# Nanobody substitutions against a Terrabacteria nitroreductase

The target is a nitroreductase from the Terrabacteria group, possibly a single domain of it.

Target sequence: MTTPDQATQERLRQFFKKYLNRFMLLMWRLGFGSYLNRPELSGRIMVLTHTGRKTGLRRQTPVNFAIVEGDVYCVAGFGGISDWYRNILADPQVEVWLPEGWWAGIAENISDNPQRIHIIRQVMIASGFAARLAGIDPLRISAEQLAKVSASYPLIHIRRLEARTGLGGPGDLAWVWPWTTAILVILLLFRPRSRRSQ

Starting nanobody, numbered sequentially along the chain: EVQLVESGGGLVQPGGSLRLSCAASGGTSSYLGMGWFRQAPGKEREFVAAIFRRTGRTAYADSVKGRFTISADNSKNTAYLQMNSLKPEDTAVYYCAKYTKGLRYDWGQGTLVTVSS

Co-folded model of the target and the binder:
């Protein structure tokens, strides 16, 4: 029997997954992706493009990330069920929208890398408030304890390949702002004069 | 165990061509794709090219795009790397890689490619 709090939490989680992702994606397309990178709150966020394992359709998911020595990392399984992780297991070809650009890439599991714990710590630091909600203080936790609590988390490296530009990427709708501004300026400059002169 | 056997390496003059082959043997395990990495002395191993089994799509490092072509014969579990317009910067040990469903690589022994006058 599910308590009312558990049912409420699950309903809220489903709401955020559906609508917040759509809103975040629109904000990225309008050129506001940098506002979604608040290390103090939501942390650093990239948009991961992946292929639906059952549908074959292009899917995009906001994911917390860190850059360590020039390489892009994220952690799967942190904070619940991860459809994007299941999708990249079937098709590891991805794209990422970063604050710095847009890249094609390949997802790699490096959970057996000797630097795993260091990299996971950096991703958790970059995840902002999320690590502390999970009961982890990434600045204070010992390496041994971090290895224990993160033992089941896949560490994913995104090997960036070619940079992408153009239609379908971040900021591809930003053209609306200069045109909207120009139209408003024209309307404001001429509206009162035409009425009075006549 | 899966064994990856590379062939086709050697010495070639700048502007020349080589074709590398990589055959996967002893395995019936599914895999997501095959590819090539290279490692020059004193440098980290770097991605060169990959071909993915499910989609047939290819991916190339910027440094080799337009010069190298990866292909596959899935009936023989073999990947090929056609390397054209070779430069001294391409000198490296070339490793075949099989990309497993765990999102990890199985590596071959490597084959040396030297581009020099």
């Amino acid at each position: 029997m599910t308590t009312p709090d558990q049912a409420t939490q699950e309903r809220l989680r489903q709401f955020f997954k559906k609508y917040l992702n759509r809103f975040m994606l629109l904000m990225w397309r309008l050129g506001f992706g940098s506002y979604l990178n608040r290390p103090e709150l939501s942390g650093r966020i990239m948009v991961l493009t992946h292929t639906g394992r059952k549908t074959g359709l292009r899917r995009q998911t906001p994911v917390n990330f860190a850059i360590v020595e020039g390489d892009v990392y994220c952690v799967a399984g942190f904070g619940g069920i991860s459809d994007w992780y299941r999708n990249i297991l079937a098709d590891p070809q991805v794209e990422v929208w970063l604050p710095e650009g847009w890249w094609a890439g390949i997802a790699e599991n490096i959970s057996d890398n000797p630097q795993r714990i260091h990299i996971i710590r950096q991703v958790m630091i970059a995840s902002g408030f999320a690590a502390r909600l999970a009961g982890i203080d990434p600045l204070r936790i010992s390496a041994e304890q971090l290895a224990k609590v993160s033992a089941s988390y896949p560490l994913i490296h995104i090997r960036r390949l070619e940079a992408r530009t153009g239609l379908g990427g971040p900021g591809d709708l930003a053209w609306v702002w200069p045109w909207t501004t120009a139209i408003l300026v024209i309307l404001l400059l001429f509206r009162p004069r035409s009425r009075r002169s006549q | 165990e899966v064994q990856l056997v590379e062939s086709g390496g050697g010495l070639v003059q700048p502007g020349g061509s080589l074709r590398l082959s990589c055959a996967a043997s002893g395995g019936t395990s599914s895999y997501l794709g095959m590819g090539w990495f290279r490692q020059a002395p004193g440098k980290e191993r770097e991605f060169v090219a990959a071909i993915f089994r499910r989609t047939g799509r290819t991916a190339y490092a910027d440094s080799v795009k337009g010069r190298f072509t990866i292909s596959a014969d899935n009936s023989k579990n073999t990947a090929y790397l056609q390397m054209n317009s070779l430069k001294p910067e391409d000198t490296a040990v070339y490793y075949c890689a099989k990309y497993t469903k765990g999102l990890r690589y199985d590596w071959g022994q490597g084959t040396l490619v030297t581009v020099s006058s």

All structures and binding effects described here are predicted by computation, and none is measured in the laboratory.

## Leu32 to Ala and Leu103 to Ala

With nanobody Leu32 in CDR1 and Leu103 in CDR3 both changed to Ala, computed binding goes down. Ala32 still meets target Pro92. Ala103 keeps the backbone hydrogen bond to target Asn109 but cannot reach the target's Ile88 and Leu89. Lost hydrophobic contact is a plausible cause, although neither substitution is tested alone.

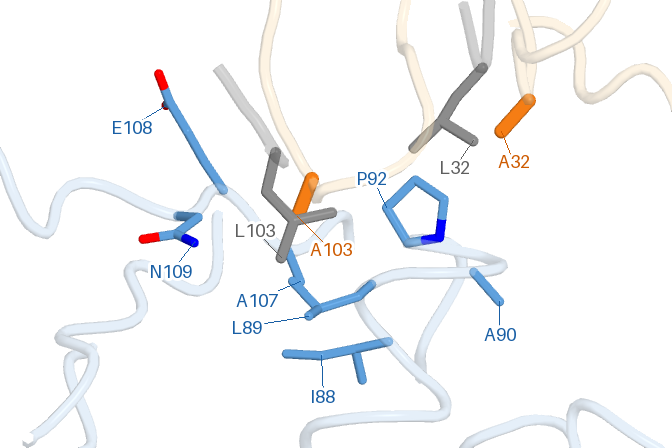
Leu32 to Ala and Leu103 to Ala near target Ile88, Leu89, Pro92 and Asn109, with old side chains gray, new ones orange and target residues blue. Dashes in these pictures mark polar contacts in a single prediction; the text follows the consensus of the predictions, so the two can differ.

## Leu103 to Phe and Tyr105 to Met

Changing Leu103 to Phe and Tyr105 to Met is predicted to diminish binding greatly, leaving no reliable model of the complex. In the parent sequence, both CDR3 residues lie against target Glu108, and Tyr105 hydrogen-bonds to it. Met lacks that hydroxyl and Phe adds bulk, so either could be responsible.

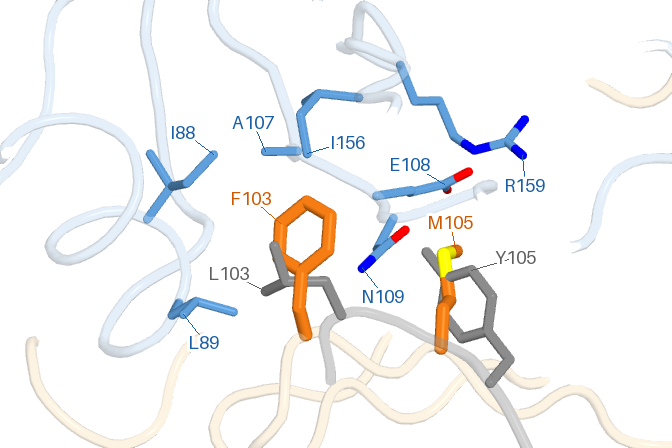
Leu103 to Phe and Tyr105 to Met near target Leu89, Glu108 and Asn109.

## Leu32 to Phe and Thr55 to Gly

The mutant with Leu32 to Phe and, in CDR2, Thr55 to Gly leaves computed binding about unchanged. Phe32 reaches target Ala90 as well as Pro92, while Gly55 gives up the hydrogen bond to target Gln93. Gain and loss may cancel, or both may matter little. Neither substitution is kept.

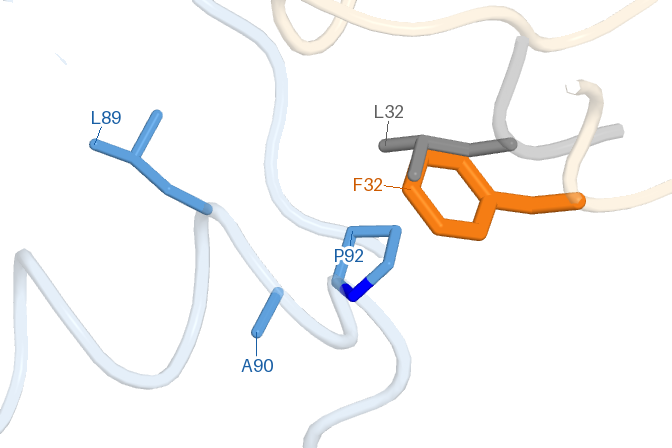
Leu32 to Phe near target Leu89, Ala90 and Pro92.

## Arg54 to Trp

Arg54 to Trp, in CDR2, gives a poorer predicted binder. The arginine forms a salt bridge with Asp91 in a target loop, whereas the tryptophan only grazes target Ala90. The uncharged ring apparently finds too little surface to repay the lost ion pair.

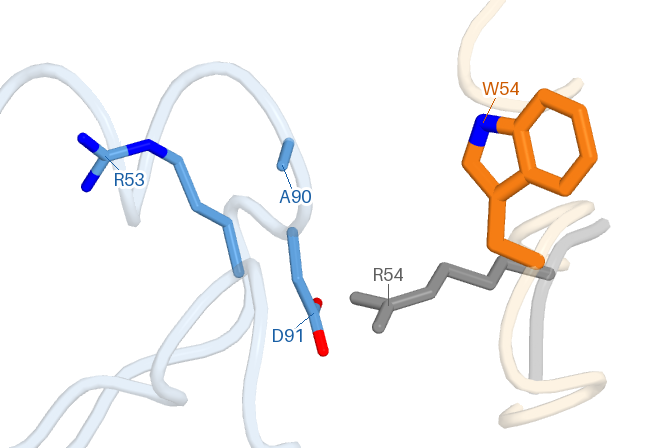
Arg54 to Trp near target Arg53, Ala90 and Asp91.

## Tyr99 to Phe

When CDR3's Tyr99 becomes Phe, the nanobody is less likely to bind, by the model. Tyr99 rests against target Pro92 and Ile106 and hydrogen-bonds to the backbone of target Ala107. Phe retains only Ile106, and nanobody Phe47 and Phe52 also lose contacts. The hydroxyl may help seat the surrounding aromatic rings.

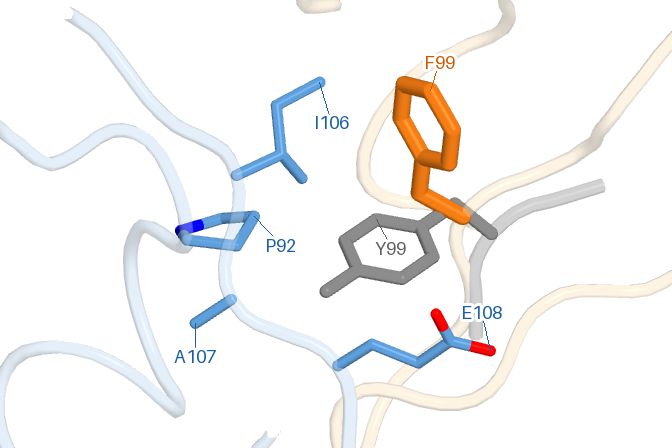
Tyr99 to Phe near target Pro92, Ile106 and Ala107.

## Leu103 to Phe

With Leu103 to Phe alone, computed binding falls sharply and the nanobody's placement becomes uncertain. This substitution is therefore enough to account for the earlier result with Met105. Leucine fits between the target's helical Ile88 and Leu89 and its strand residues Glu108 and Asn109, a space that may not admit a rigid ring.

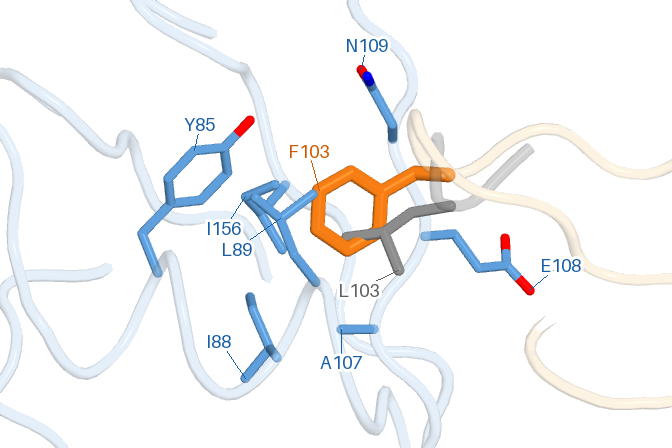
Leu103 to Phe near target Ile88, Leu89, Glu108 and Asn109.

## Arg104 to Phe

Arg104 to Phe, in CDR3, makes a much poorer predicted binder, with no dependable bound structure. The parent's arginine lies along target Asn109. This polar edge, close to target Asp112, probably suits a flexible, positive side chain better than a hydrophobic ring.

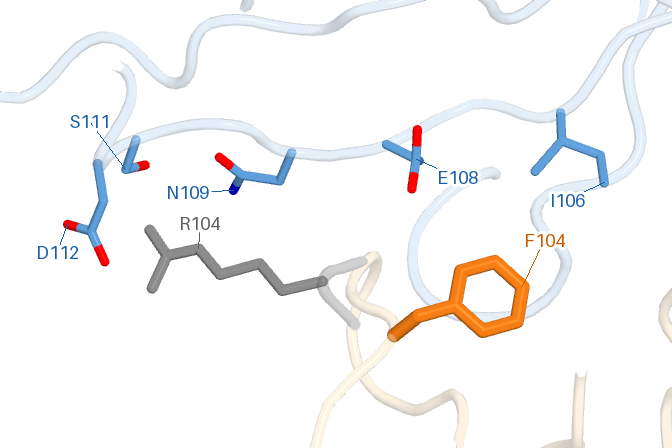
Arg104 to Phe near target Asn109, Ser111 and Asp112.

## Leu103 to Glu

Replacing Leu103 with Glu is predicted to diminish binding severely, and the model settles on no binding mode. In leucine's place, a carboxylate would face the target's nonpolar Ile88 and Leu89 and acidic Glu108. Both burial of the charge and repulsion could count against it.

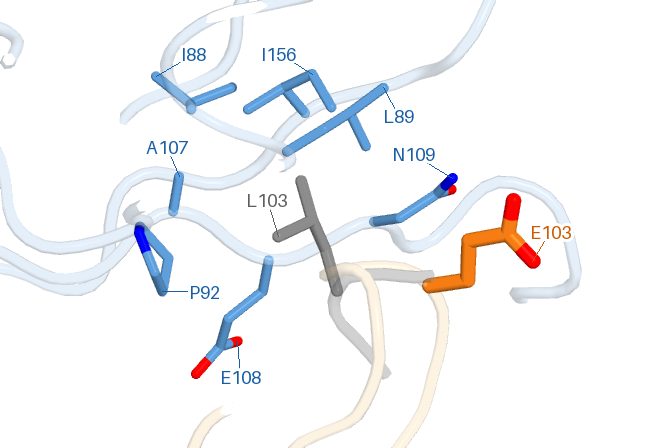
Leu103 to Glu, overlaid on the parent's pose, near target Ile88, Leu89 and Glu108.

## Tyr99 to His and Leu103 to Ile

The mutant combining Tyr99 to His with Leu103 to Ile is far less likely to bind, by the model, and cannot be placed reliably. His may be too short to reach the backbone of target Ala107. Ile branches nearer the main chain than Leu and may fit differently against target Ile88. Their effects cannot be separated.

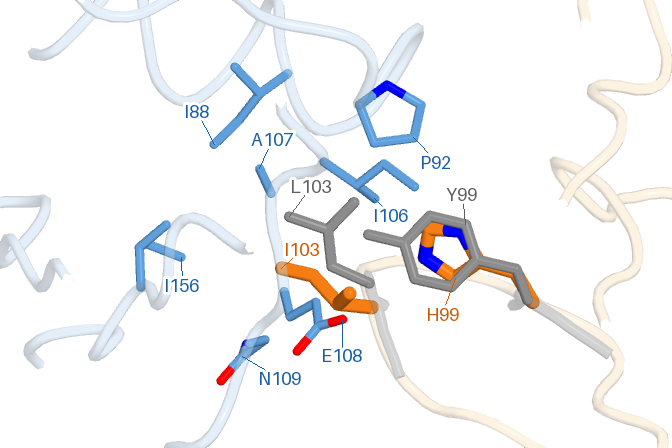
Tyr99 to His and Leu103 to Ile, overlaid on the parent's pose, near target Ile88, Ile106 and Ala107.

## Phe52 to Tyr and Gly102 to Asn

Phe52 to Tyr in CDR2, together with Gly102 to Asn in CDR3, sends computed binding far down, without a trustworthy complex. Phe52 sits against target Pro92, Gln93 and Ile106, where an added hydroxyl might lack room or a partner. Gly102 only brushes target Asn109, so its contacts say little about Asn's effect.

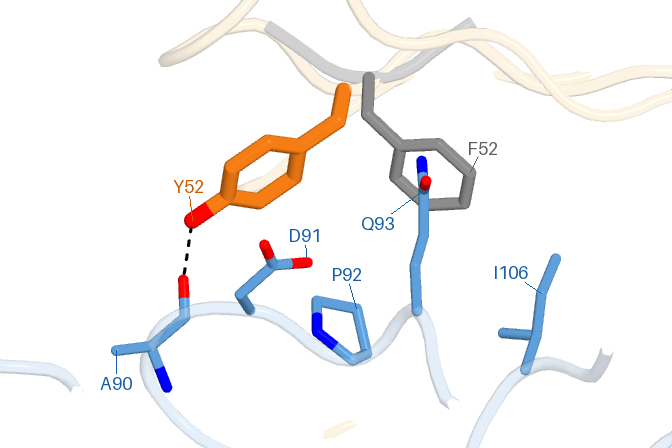
Phe52 to Tyr near target Pro92, Gln93 and Ile106.

## Tyr99 to Asp

Tyr99 to Asp yields a far poorer predicted binder whose position is unresolved. Asp removes the ring as well as the hydroxyl and would bring a charge toward target Pro92 and Ile106. Since Phe costs less, the ring itself seems to contribute.

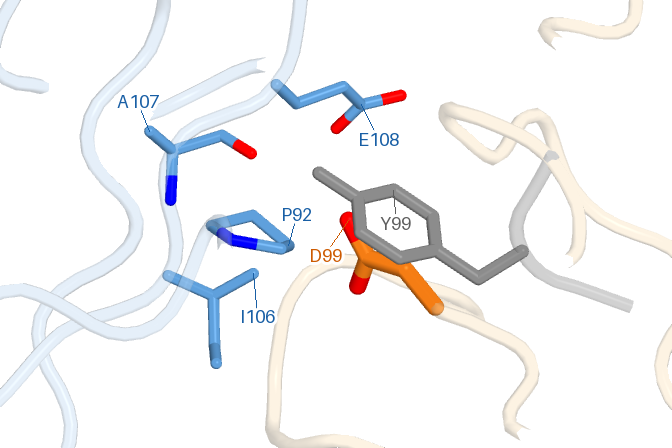
Tyr99 to Asp near target Pro92, Ile106 and Ala107.

## Phe52 to Tyr and Tyr105 to Pro

With Phe52 to Tyr and Tyr105 to Pro, computed binding drops steeply and no convincing arrangement emerges. Proline cannot make tyrosine's hydrogen bond to target Glu108 and restricts the CDR3 backbone. Tyr52 may also disturb the fit against target Ile106.

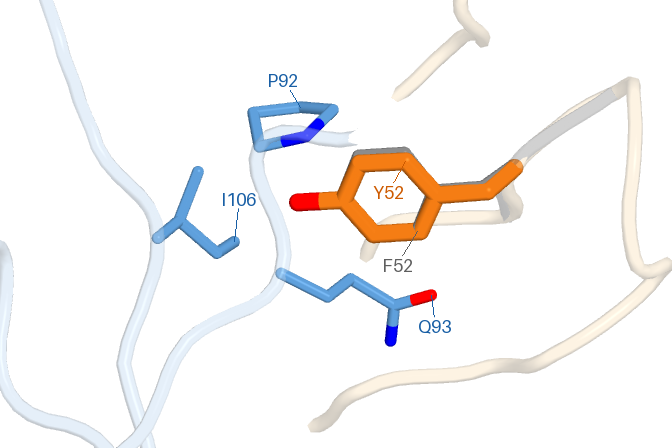
Phe52 to Tyr, overlaid on the parent's pose, near target Pro92, Gln93 and Ile106.

## Phe52 to Tyr and Gly102 to Ser

Pairing Phe52 to Tyr with Gly102 to Ser makes the nanobody much less likely to bind, by the model, with its orientation in doubt. Every mutant carrying Tyr52 shares this outcome. That suggests a hydroxyl is unwelcome beside target Pro92 and Ile106, although it is never tested alone.

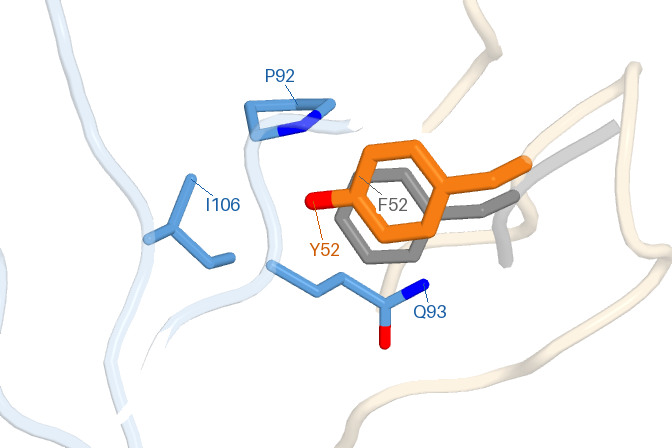
Phe52 to Tyr beside target Pro92, Gln93 and Ile106.

## Leu103 to His

Leu103 to His is predicted to diminish binding greatly and gives no credible complex. A polar ring replaces the aliphatic side chain that meets target Ile88 and Leu89. Taken with Ala, Phe and Glu, this suggests that the site selects for both shape and hydrophobicity.

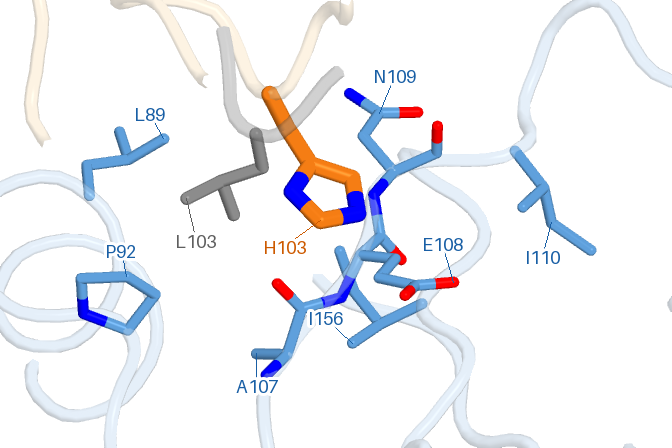
Leu103 to His, overlaid on the parent's pose, near target Leu89, Glu108 and Asn109.

## Arg104 to Lys and Tyr105 to Leu

Arg104 to Lys with Tyr105 to Leu is predicted to boost binding, and this mutant becomes the parent sequence. Lys104 stays against target Asn109 and adds a salt bridge to target Asp112. Leu105 touches target Glu108 without tyrosine's hydrogen bond.

Elsewhere, nanobody Arg57 takes over from Arg54 in pairing with target Asp91, the Gly102 backbone hydrogen-bonds to target Asn109, and Thr55 loses its bond to target Gln93. The bridge to Asp112 is an attractive explanation, but neither substitution can be credited alone.

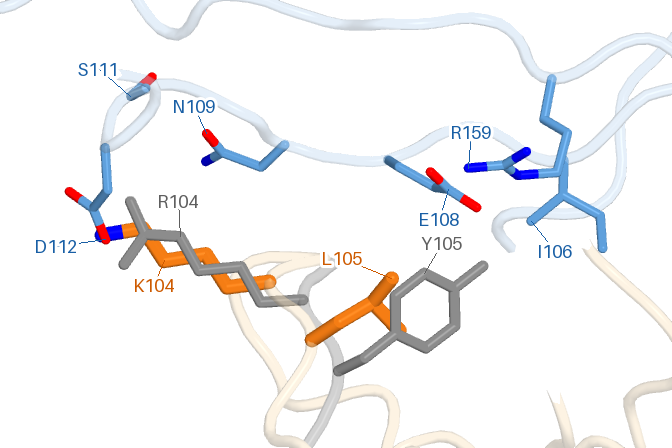
Arg104 to Lys and Tyr105 to Leu near target Glu108, Asn109 and Asp112.

## Gly102 to Ser

With Gly102 to Ser on the new parent sequence, computed binding goes up, and the substitution is kept. Ser102 makes the same backbone hydrogen bond to target Asn109, while neighboring Lys104 gains packing against target Asp112. These contacts explain little, though serine may steady the loop. The result adds to the suspicion of Tyr52 in the earlier pairing, although the parent differs.

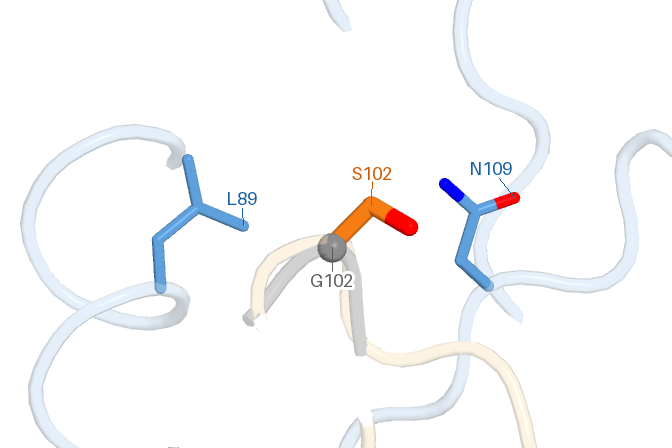
Gly102 to Ser near target Leu89 and Asn109.

## The final design

The best design carries Gly102 to Ser, Arg104 to Lys and Tyr105 to Leu. It is a far better predicted binder than the starting nanobody, with a confidently modelled interface.

Final sequence: EVQLVESGGGLVQPGGSLRLSCAASGGTSSYLGMGWFRQAPGKEREFVAAIFRRTGRTAYADSVKGRFTISADNSKNTAYLQMNSLKPEDTAVYYCAKYTKSLKLDWGQGTLVTVSS

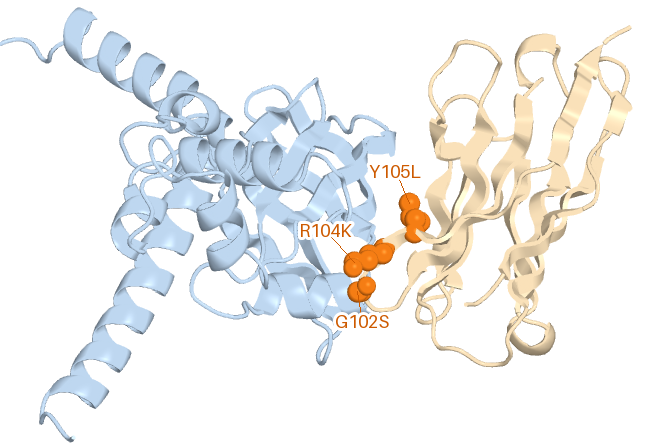
The final complex, with the target pale blue, the nanobody pale orange and side chains that differ from the start as orange spheres.

## What the target wants from a binder

The predictions favor leucine at nanobody position 103, with its side chain against target Ile88 and Leu89 and its backbone bonded to target Asn109. They favor serine at 102 and, as a pair, lysine at 104 and leucine at 105, with the lysine reaching target Asp112.

Aromatic side chains cover the target's Pro92, Ile106, Arg159 and Leu161, through nanobody Phe37, Phe47, Phe52 and Tyr99. Tyrosine is the preferred residue among those tried at 99, although its hydrogen bond is not evident in the final model. Around this core, positive side chains meet the target's acids: nanobody Arg57 pairs with Asp91, and nanobody Lys65 with Glu162.

On the nanobody, the predictions argue against shrinking Leu103 or giving it a ring or charge, against Phe or Asp at 99, and against Trp at 54 or Phe at 104. Tyrosine at 52 is probably best avoided too.